Engineer: The target is a sucrose phosphatase-like domain-containing protein from Selenomonadaceae, with this sequence: MDILFASDLDNTLLYSRRHRRAGDLCVERLAGAEQGFMTPPAVELLRRVRAAMRFIPVTTRSVEQYRRIAWPAGTEPAYAVTTNGAVLLYRGAEDAAWRAEVAPVVAAAQEELMRLHALHAENPAFLRCRIVDGAYLFVYCADHVDAEACAAAYRAETHLAVLCSGRKIYFFPQGLDKGAALCALRRRFAPARVYAAGDSIIDLPLLAAADRAFAPRDLPFADSPHIRRHTGAEPFSEWLLGRLMDEI

The starting design is a 66-residue minibinder: MLTREEKKDLLIDLLLEAYEGKYDDEVGVNVLKDLEDSNEFEFEVTYYDKRDEERKQTVVVYVEER

The predicted pose of the binder on its target:
């Protein structure tokens, strides 16, 4: 396949129950409870995309969170990049060469990740504080906490990349990002053309590294000719997949 | 007046909001009992605590029309 499509999952191709619309398909369960959904038109479009090009998710999800997805027939990708680039899965199995390539980046951050985790494990401002697949630190702030202010303060105190989205703060090793992951995918697959999609500031390196990318209308970044913003009335997933199919 | 299904959906959304606001970014709400002729709904709420330990709570809600 000459075309690579690298896409974020959450709020890009699938949505939480909170954002569910009537008729959406449940594609993820947590302890039996419905968690993630796709719209029927997006499933049909994704089936066509999967048939026409190499579709690879690129997600912050842990390996275990990724494996909760029950892909509709004809949509399941053979490869997935989880853990913000730290893991490549092929048909559910971890790729050892990818792990070896990423290992120095993760190792360089290990002491600082453990320090921050220990420092904040008991902090009452944080409801969750965990190291994800040994590769990055995730923090979920209590609802009264100014997560942006916390993230800003940490940027002066650590050499890790600190990103904030809503009540979530991510501490990534420098060099562990979705852009670096896409560059590694380009080296591995040598595609003639690369498309990307994502919905948050964590996805900006992914979108920047693609030949053409799709983003929601409200994502704060300087306009770029190769990144198209959502313009339709339909859900972002349906719009981006439809525009992708129009490109080929 | 809400139907029984609409009441159930509203209660699930309220439980999700409450637990996500105070406990966890990933909350699951399962319906344990949904007896058509009952004013009782019984849910199991699953979330992860600060130490990444799975927690389950049974929540019973009675809805009466007055």
């Amino acid at each position: 396949m000459d075309i690579l499509f690298a896409s974020d999952l959450d709020n890009t191709l699938l949505y939480s129950r909170r954002h569910r619309r009537a008729g959406d398909l449940c594609v993820e369960r947590l302890a039996g409870a419905e968690q993630g959904f796709m719209t029927p038109p997006a499933v049909e479009l994704l089936r066509r995309v999967r048939a026409a090009m190499r579709f690879i998710p690129v997600t912050t999800r842990s390996v275990e969170q990724y494996r909760r997805i029950a892909w509709p027939a004809g949509t399941e990708p053979a490869y997935a990049v989880t853990t913000n680039g730290a893991v490549l899965l092929y048909r559910g199995a971890e790729d050892a060469a990818w792990r070896a390539e990423v290992a120095p980046v993760v190792a360089a951050a290990q002491e600082e990740l453990m320090r921050l985790h220990a420092l904040h494990a008991e902090n009452p401002a944080f409801l969750r504080c965990r190291i994800v697949d040994g590769a990055y630190l995730f923090v979920y702030c209590a609802d009264h906490v100014d997560a942006e202010a916390c993230a800003a303060a940490y940027r002066a105190e650590t050499h890790l990349a600190v990103l904030c989205s809503g009540r979530k703060i991510y501490f990534f090793p420098q060099g562990l990002d979705k852009g670096a992951a896409l560059c590694a995918l380009r080296r591995r697959f040598a595609p003639a053309r690369v498309y990307a999609a994502g919905d948050s500031i964590i996805d900006l390196p992914l979108l920047a590294a693609a030949d053409r990318a799709f983003a929601p209308r409200d994502l704060p970044f300087a306009d770029s000719p190769h990144i198209r913003r959502h313009t339709g009335a339909e859900p972002f997933s349906e719009w981006l997949l439809g525009r992708l199919m129009d490109e080929i | 007046m809400l139907t029984r299904e609409e009441k159930k959906d509203l209660l699930i959304d309220l439980l999700l909001e409450a637990y996500e606001g105070k406990y966890d970014d990933e909350v699951g709400v399962n319906v344990l009992k949904d007896l058509e002729d009952s004013n009782e709904f019984e849910f199991e709420v699953t979330y992860y605590d600060k130490r990444d330990e799975e927690r389950k709570q049974t929540v019973v809600v009675y809805v009466e029309e007055r």

How does it sit?

Analyst: All structures and outcomes here are computed, with no binding measurements behind them. The binder's helix lays acidic side chains against target Arg17 and Arg18. In the following loop, binder Asp25 pairs with target Arg128, and binder Glu26 with target Arg68. The binder's strands meet the target around Leu30 to Ala33, while binder Lys50 reaches target Ala121 to Asn123. This design is our first template, the best so far against which each variant is compared.

Engineer: Would p.Asp25Asn with p.Lys50Ser make the binder better?

Analyst: Probably not; it looks worse. Binder Asn25 gives up the salt bridge to target Arg128 and the packing against target Phe138 and Tyr140. Binder Ser50 trades lysine's contacts for backbone hydrogen bonds with target Leu127 and Cys129. Losing a charge beside arginine may be the cost, but the changes aren't separated.

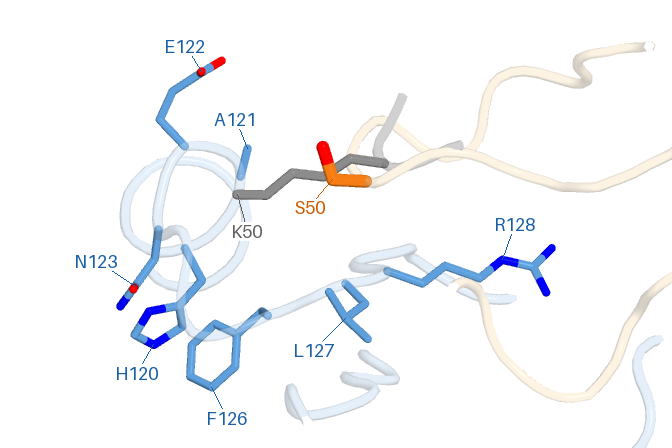
Binder p.Lys50Ser near target Ala121, Glu122 and Leu127, with the old side chain gray, the new one orange and target residues blue. Only one of the repeated predictions is pictured each time, with dashes for its possible hydrogen bonds; only those that persist from model to model count as bonds in the text.

Engineer: Is binding impaired by p.Val29Ala, p.Lys50Asp and p.Asp52Tyr?

Analyst: Yes, severely, by prediction. No reliable bound arrangement emerges, so I can only reason from the old contacts. Binder Val29 only grazes the target, but binder Asp52 forms a salt bridge with target Arg128 that tyrosine cannot replace. The charge reversal at binder position 50 could also contribute.

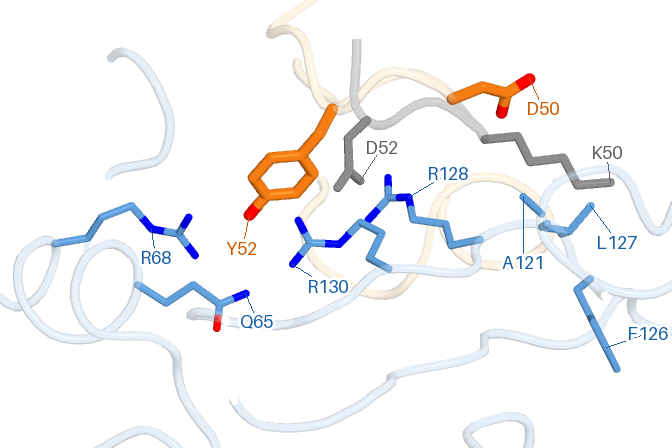
Binder p.Lys50Asp and p.Asp52Tyr with target Ala121, Arg128 and Arg130.

Engineer: What's your verdict on p.Glu26Ser with p.Lys50Met: help, hindrance or neither?

Analyst: A large predicted hindrance, with no trustworthy placement of the binder. In the template, binder Glu26 bonds to target Gln65 and Arg68, and serine lacks both its reach and its charge. Methionine keeps much of lysine's shape, so I suspect the serine more, though that is inference.

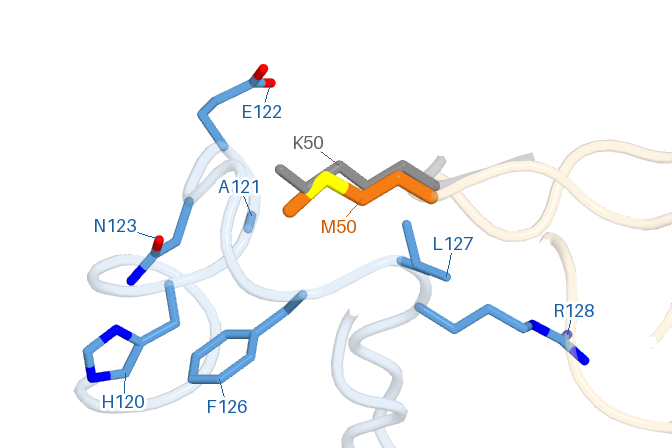
Binder p.Lys50Met near target Ala121, Glu122 and Asn123.

Engineer: Would p.Glu20Arg, p.Lys50Asn and p.Lys56Leu improve things?

Analyst: Probably not; it looks far worse, and the model can't settle on a complex. Binder Glu20 normally pairs with target Arg18, so arginine there could turn attraction into repulsion. Binder Asn50 shortens the reach toward target Glu122, while binder Lys56 has only a marginal contact to lose.

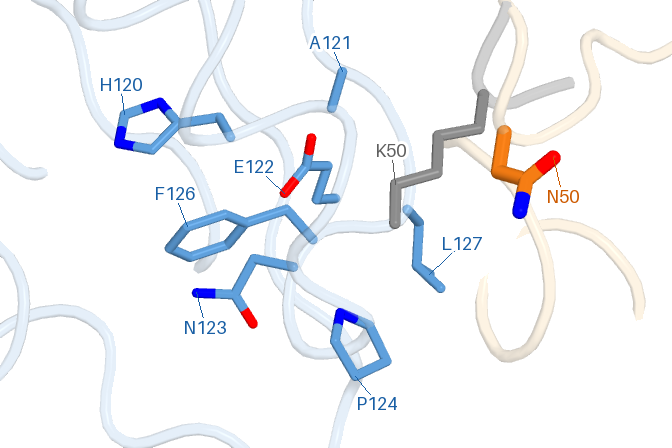
Binder p.Lys50Asn near target Glu122, Asn123 and Phe126.

Engineer: Does binding suffer with p.Glu20Tyr, p.Glu26Gln and p.Val29Leu?

Analyst: Yes, it's predicted to suffer heavily, and the binder's position is unresolved. The acids that pair with target Arg18 and Arg68 both become neutral. Glutamine can still hydrogen-bond, but cannot make a salt bridge. I can't separate those losses from the bulkier binder Leu29.

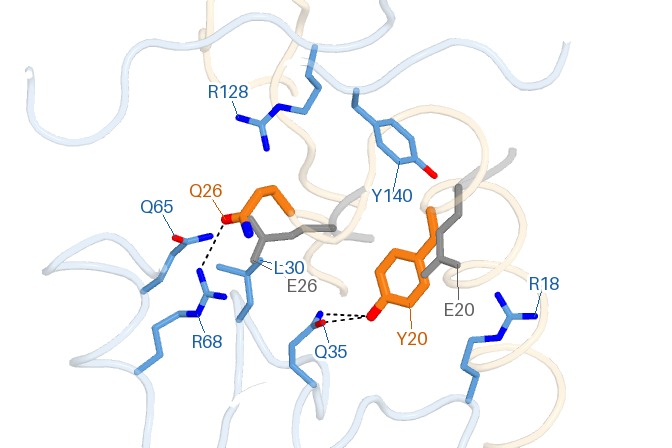
Binder p.Glu26Gln and p.Glu20Tyr with target Arg18, Gln65 and Arg68.

Engineer: How do you judge p.Glu17Arg with p.Asp25Lys?

Analyst: As a major hindrance in the prediction, which yields no dependable complex. Binder Glu17 pairs with target Arg18 in the template, and binder Asp25 with target Arg128. Both changes put positive charge where an arginine awaits, so repulsion is a plausible explanation.

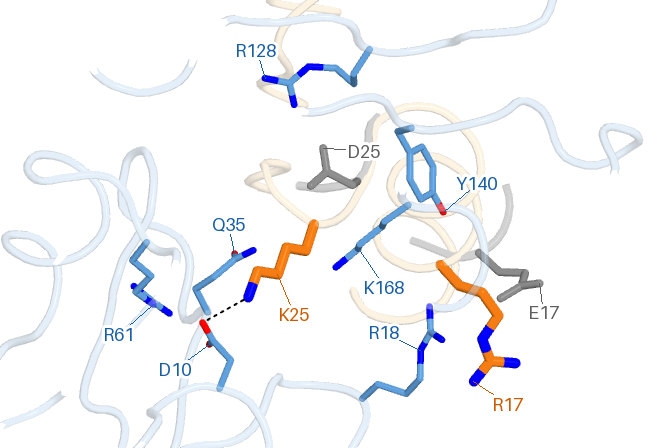
Binder p.Asp25Lys and p.Glu17Arg with target Arg18, Arg128 and Lys168.

Engineer: Would p.Lys22Met with p.Lys50Leu make a better binder?

Analyst: Probably not; it looks unchanged, so the template stays. Binder Met22 loses the salt bridge to target Asp143. Binder Leu50 nestles against target Ala121, Phe126, Leu127 and Arg128, with backbone hydrogen bonds to target Leu127 and Cys129. Either both lysines are dispensable, or the new packing offsets their loss.

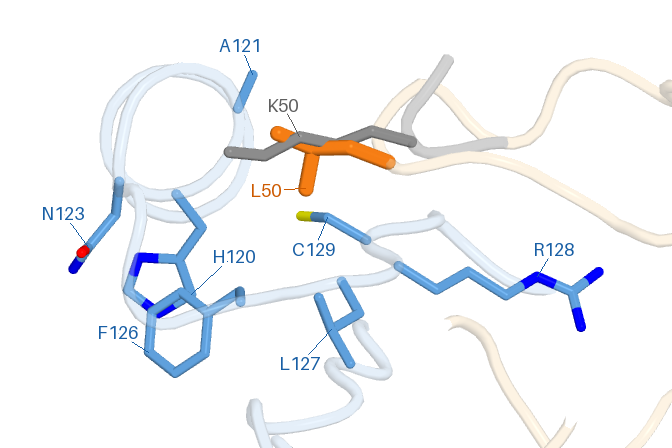
Binder p.Lys50Leu near target Ala121, Phe126 and Leu127.

Engineer: Is binding weakened by p.Glu20Ser with p.Asn30Asp?

Analyst: Yes, it's modelled as weaker. Binder Ser20 retains a backbone hydrogen bond to target Tyr140 but loses its links to target Arg18 and Arg167. Binder Asp30 no longer bonds to the backbone of target Ala31 and Ala33, presumably because aspartate lacks asparagine's hydrogen-donating amide. Either loss could matter.

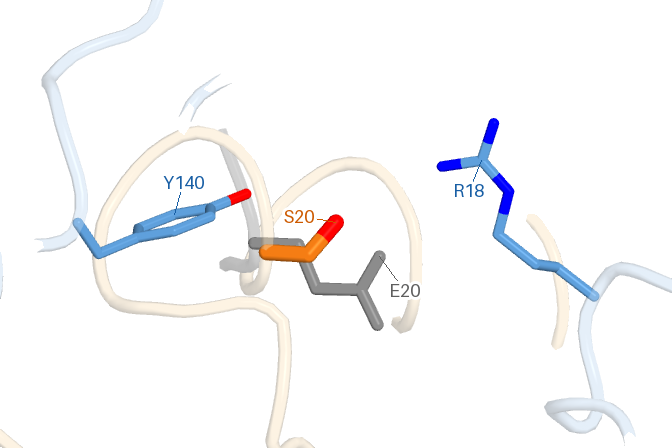
Binder p.Glu20Ser with target Arg18 and Tyr140.

Engineer: Is p.Glu17Asp with p.Lys50Arg a help, a hindrance or neither?

Analyst: Neither, really, as predicted. Binder Asp17 is shorter but still pairs with target Arg18. Binder Arg50 hydrogen-bonds to the target backbone at Ala121, Asn123 and Phe126, much as lysine does at Glu122 and Asn123. Both keep their charge and, apparently, their role. The template stands.

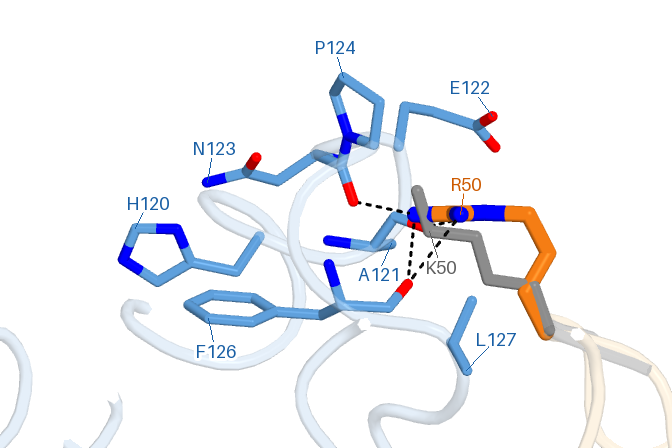
Binder p.Lys50Arg near target Ala121, Asn123 and Phe126.

Engineer: Would p.Gly21Asp with p.Lys22Arg make the binder better?

Analyst: Probably, yes, and this variant becomes the template. Binder Asp21 keeps glycine's backbone hydrogen bond to target Arg167, and adds a salt bridge to it and a backbone bond to target Tyr140. Elsewhere, binder Asp24 gains target Lys168 as a partner. These gains seem to outweigh binder Asp21 lying near the like-charged target Asp143, and binder Arg22 dropping lysine's bridge to that residue.

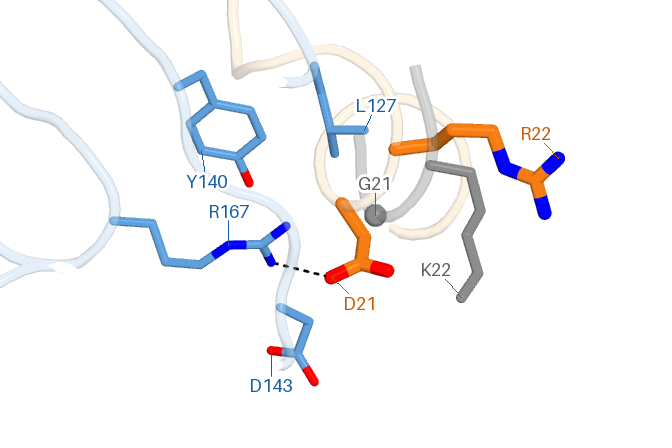
Binder p.Gly21Asp and p.Lys22Arg with target Tyr140, Asp143 and Arg167.

Engineer: Is binding impaired by p.Tyr48Phe with p.Asp49Asn?

Analyst: Not at all; it's predicted to be enhanced, and both changes carry forward. Binder Phe48 rests against target Leu30 and Arg128 just as tyrosine does, and binder position 49 stays peripheral. Binder Lys50 gains a hydrogen bond to the backbone of target Phe126, but the contacts don't really explain the improvement.

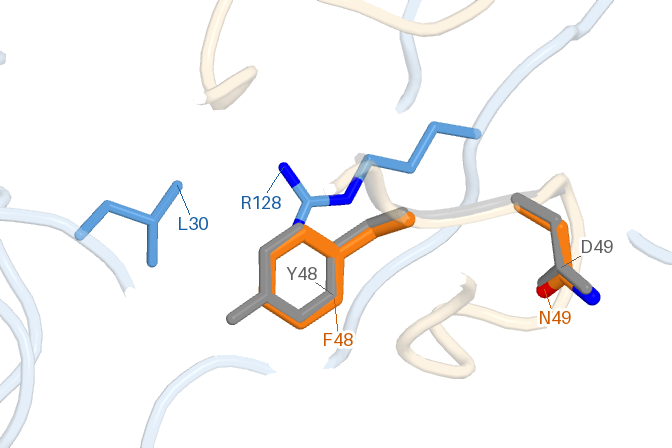
Binder p.Tyr48Phe and p.Asp49Asn with target Leu30 and Arg128.

Engineer: Could you give me your verdict on p.Gly28Tyr with p.Phe48Trp?

Analyst: A serious hindrance, computationally. Binder Tyr28 fills space beside target Leu30, Ala31 and Ala33 that glycine leaves open. Binder Trp48 keeps target Arg128 but loses target Leu30, and binder Asn30 loses its hold on target Ala33. The larger rings may crowd this patch and displace existing contacts.

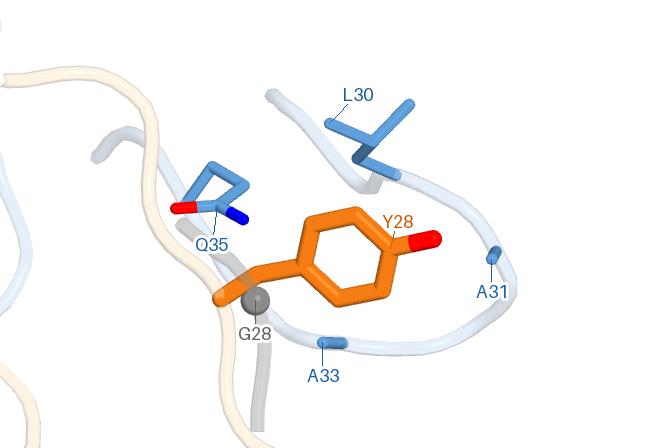
Binder p.Gly28Tyr near target Leu30, Ala31 and Ala33.

Engineer: Would p.Asp24Ser, p.Glu54Met and p.Tyr62Asp be an improvement?

Analyst: Probably, yes; this is the new template. Binder Ser24 surrenders salt bridges to target Arg128 and Lys168, but binder Asp25 shifts from target Lys168 back to target Arg128, Phe138 and Tyr140. Perhaps the neighboring acids compete for that site. Binder Met54 only brushes target Leu30 and binder Asp62 makes no lasting contact, yet neither can be ruled out as a contributor.

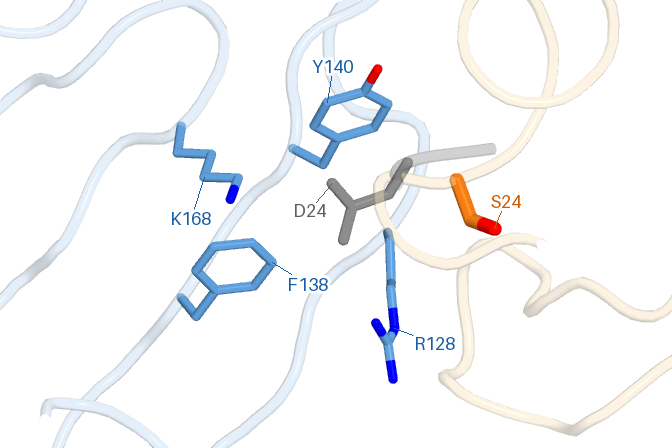
Binder p.Asp24Ser near target Arg128, Tyr140 and Lys168.

Engineer: Do p.Ile12Asp, p.Gly28Phe and p.Asp52Gln impair binding?

Analyst: Yes, the predicted impairment is large. Binder Asp12 swaps packing against target Arg17 for a salt bridge, but binder Asp9 and Asp13 lose theirs to that arginine, and binder Asp13 also loses target Arg20. Binder Gln52 keeps a hydrogen bond to target Arg128 without the charge pairing. Binder Phe28 presses against target Leu30 and Gln35, again adding bulk there. Any of these could be responsible.

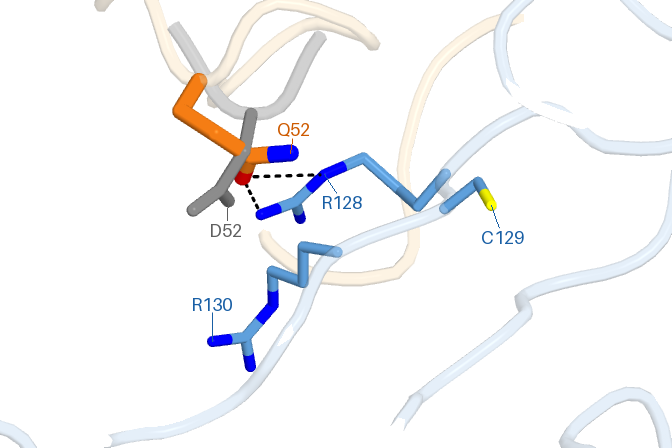
Binder p.Asp52Gln with target Arg128 and Arg130.

Engineer: Do p.Arg4Gln and p.Leu16Ile help, hinder or neither?

Analyst: Neither, going by the prediction, so they aren't kept. Binder position 4 is off the interface either way. Binder Ile16 lies more loosely against target Arg17 and Arg18 than leucine, while binder Asp25 picks up contact with target Lys168, with little apparent net effect.

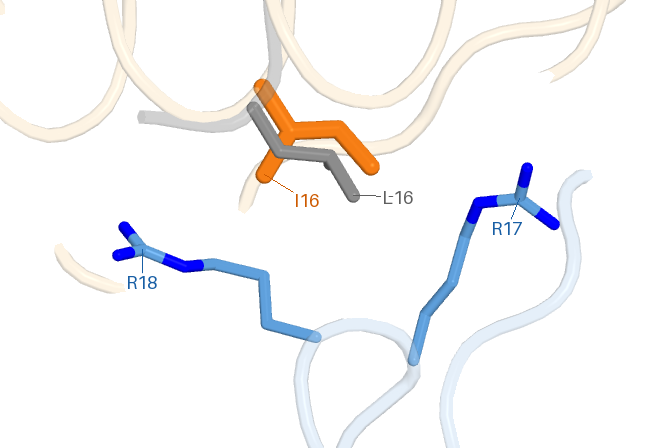
Binder p.Leu16Ile with target Arg17 and Arg18.

Engineer: Which design is best overall?

Analyst: The one combining p.Gly21Asp, p.Lys22Arg, p.Asp24Ser, p.Tyr48Phe, p.Asp49Asn, p.Glu54Met and p.Tyr62Asp. It is predicted to be far better than the start, with a confidently modelled interface.

Its sequence is: MLTREEKKDLLIDLLLEAYEDRYSDEVGVNVLKDLEDSNEFEFEVTYFNKRDEMRKQTVVVDVEER

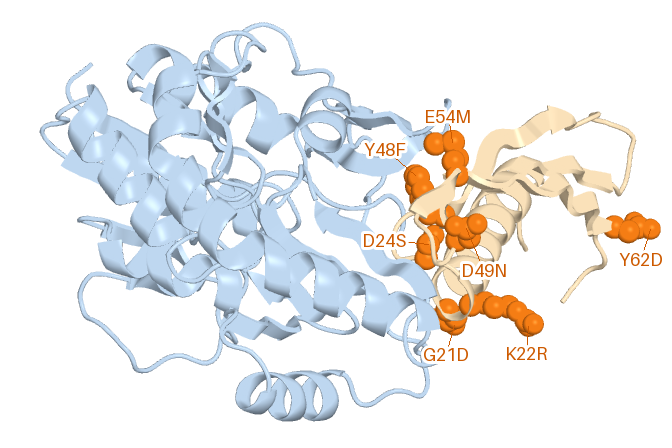
The final complex, target pale blue and binder pale orange, with side chains that differ from the start as orange spheres.

Engineer: What does this target want from a binder?

Analyst: The predictions favor well-placed acids facing its arginines, though the changes come in groups, so individual roles are inferred. Binder Asp9 and Asp13 meet target Arg17, binder Glu20 meets target Arg18, and binder Asp21 meets target Arg167. Binder Asp25, Glu26 and Asp52 surround target Arg128, with Glu26 also holding target Arg68.

They also favor nonpolar packing from binder Ile12, Leu16 and Phe48, and an amide at binder position 30 to bond with the target backbone. Binder position 50 accommodates lysine, arginine or leucine in the combinations tried.

They argue against neutralizing or reversing the binder's acids at 20, 25, 26 and 52, and against crowding target Leu30 with an aromatic at binder 28 or tryptophan at binder 48. More acid isn't automatically better: the best design does without it at binder 24 and 49, and the variant adding it at binder 12 is predicted to lose more salt bridges than it gains.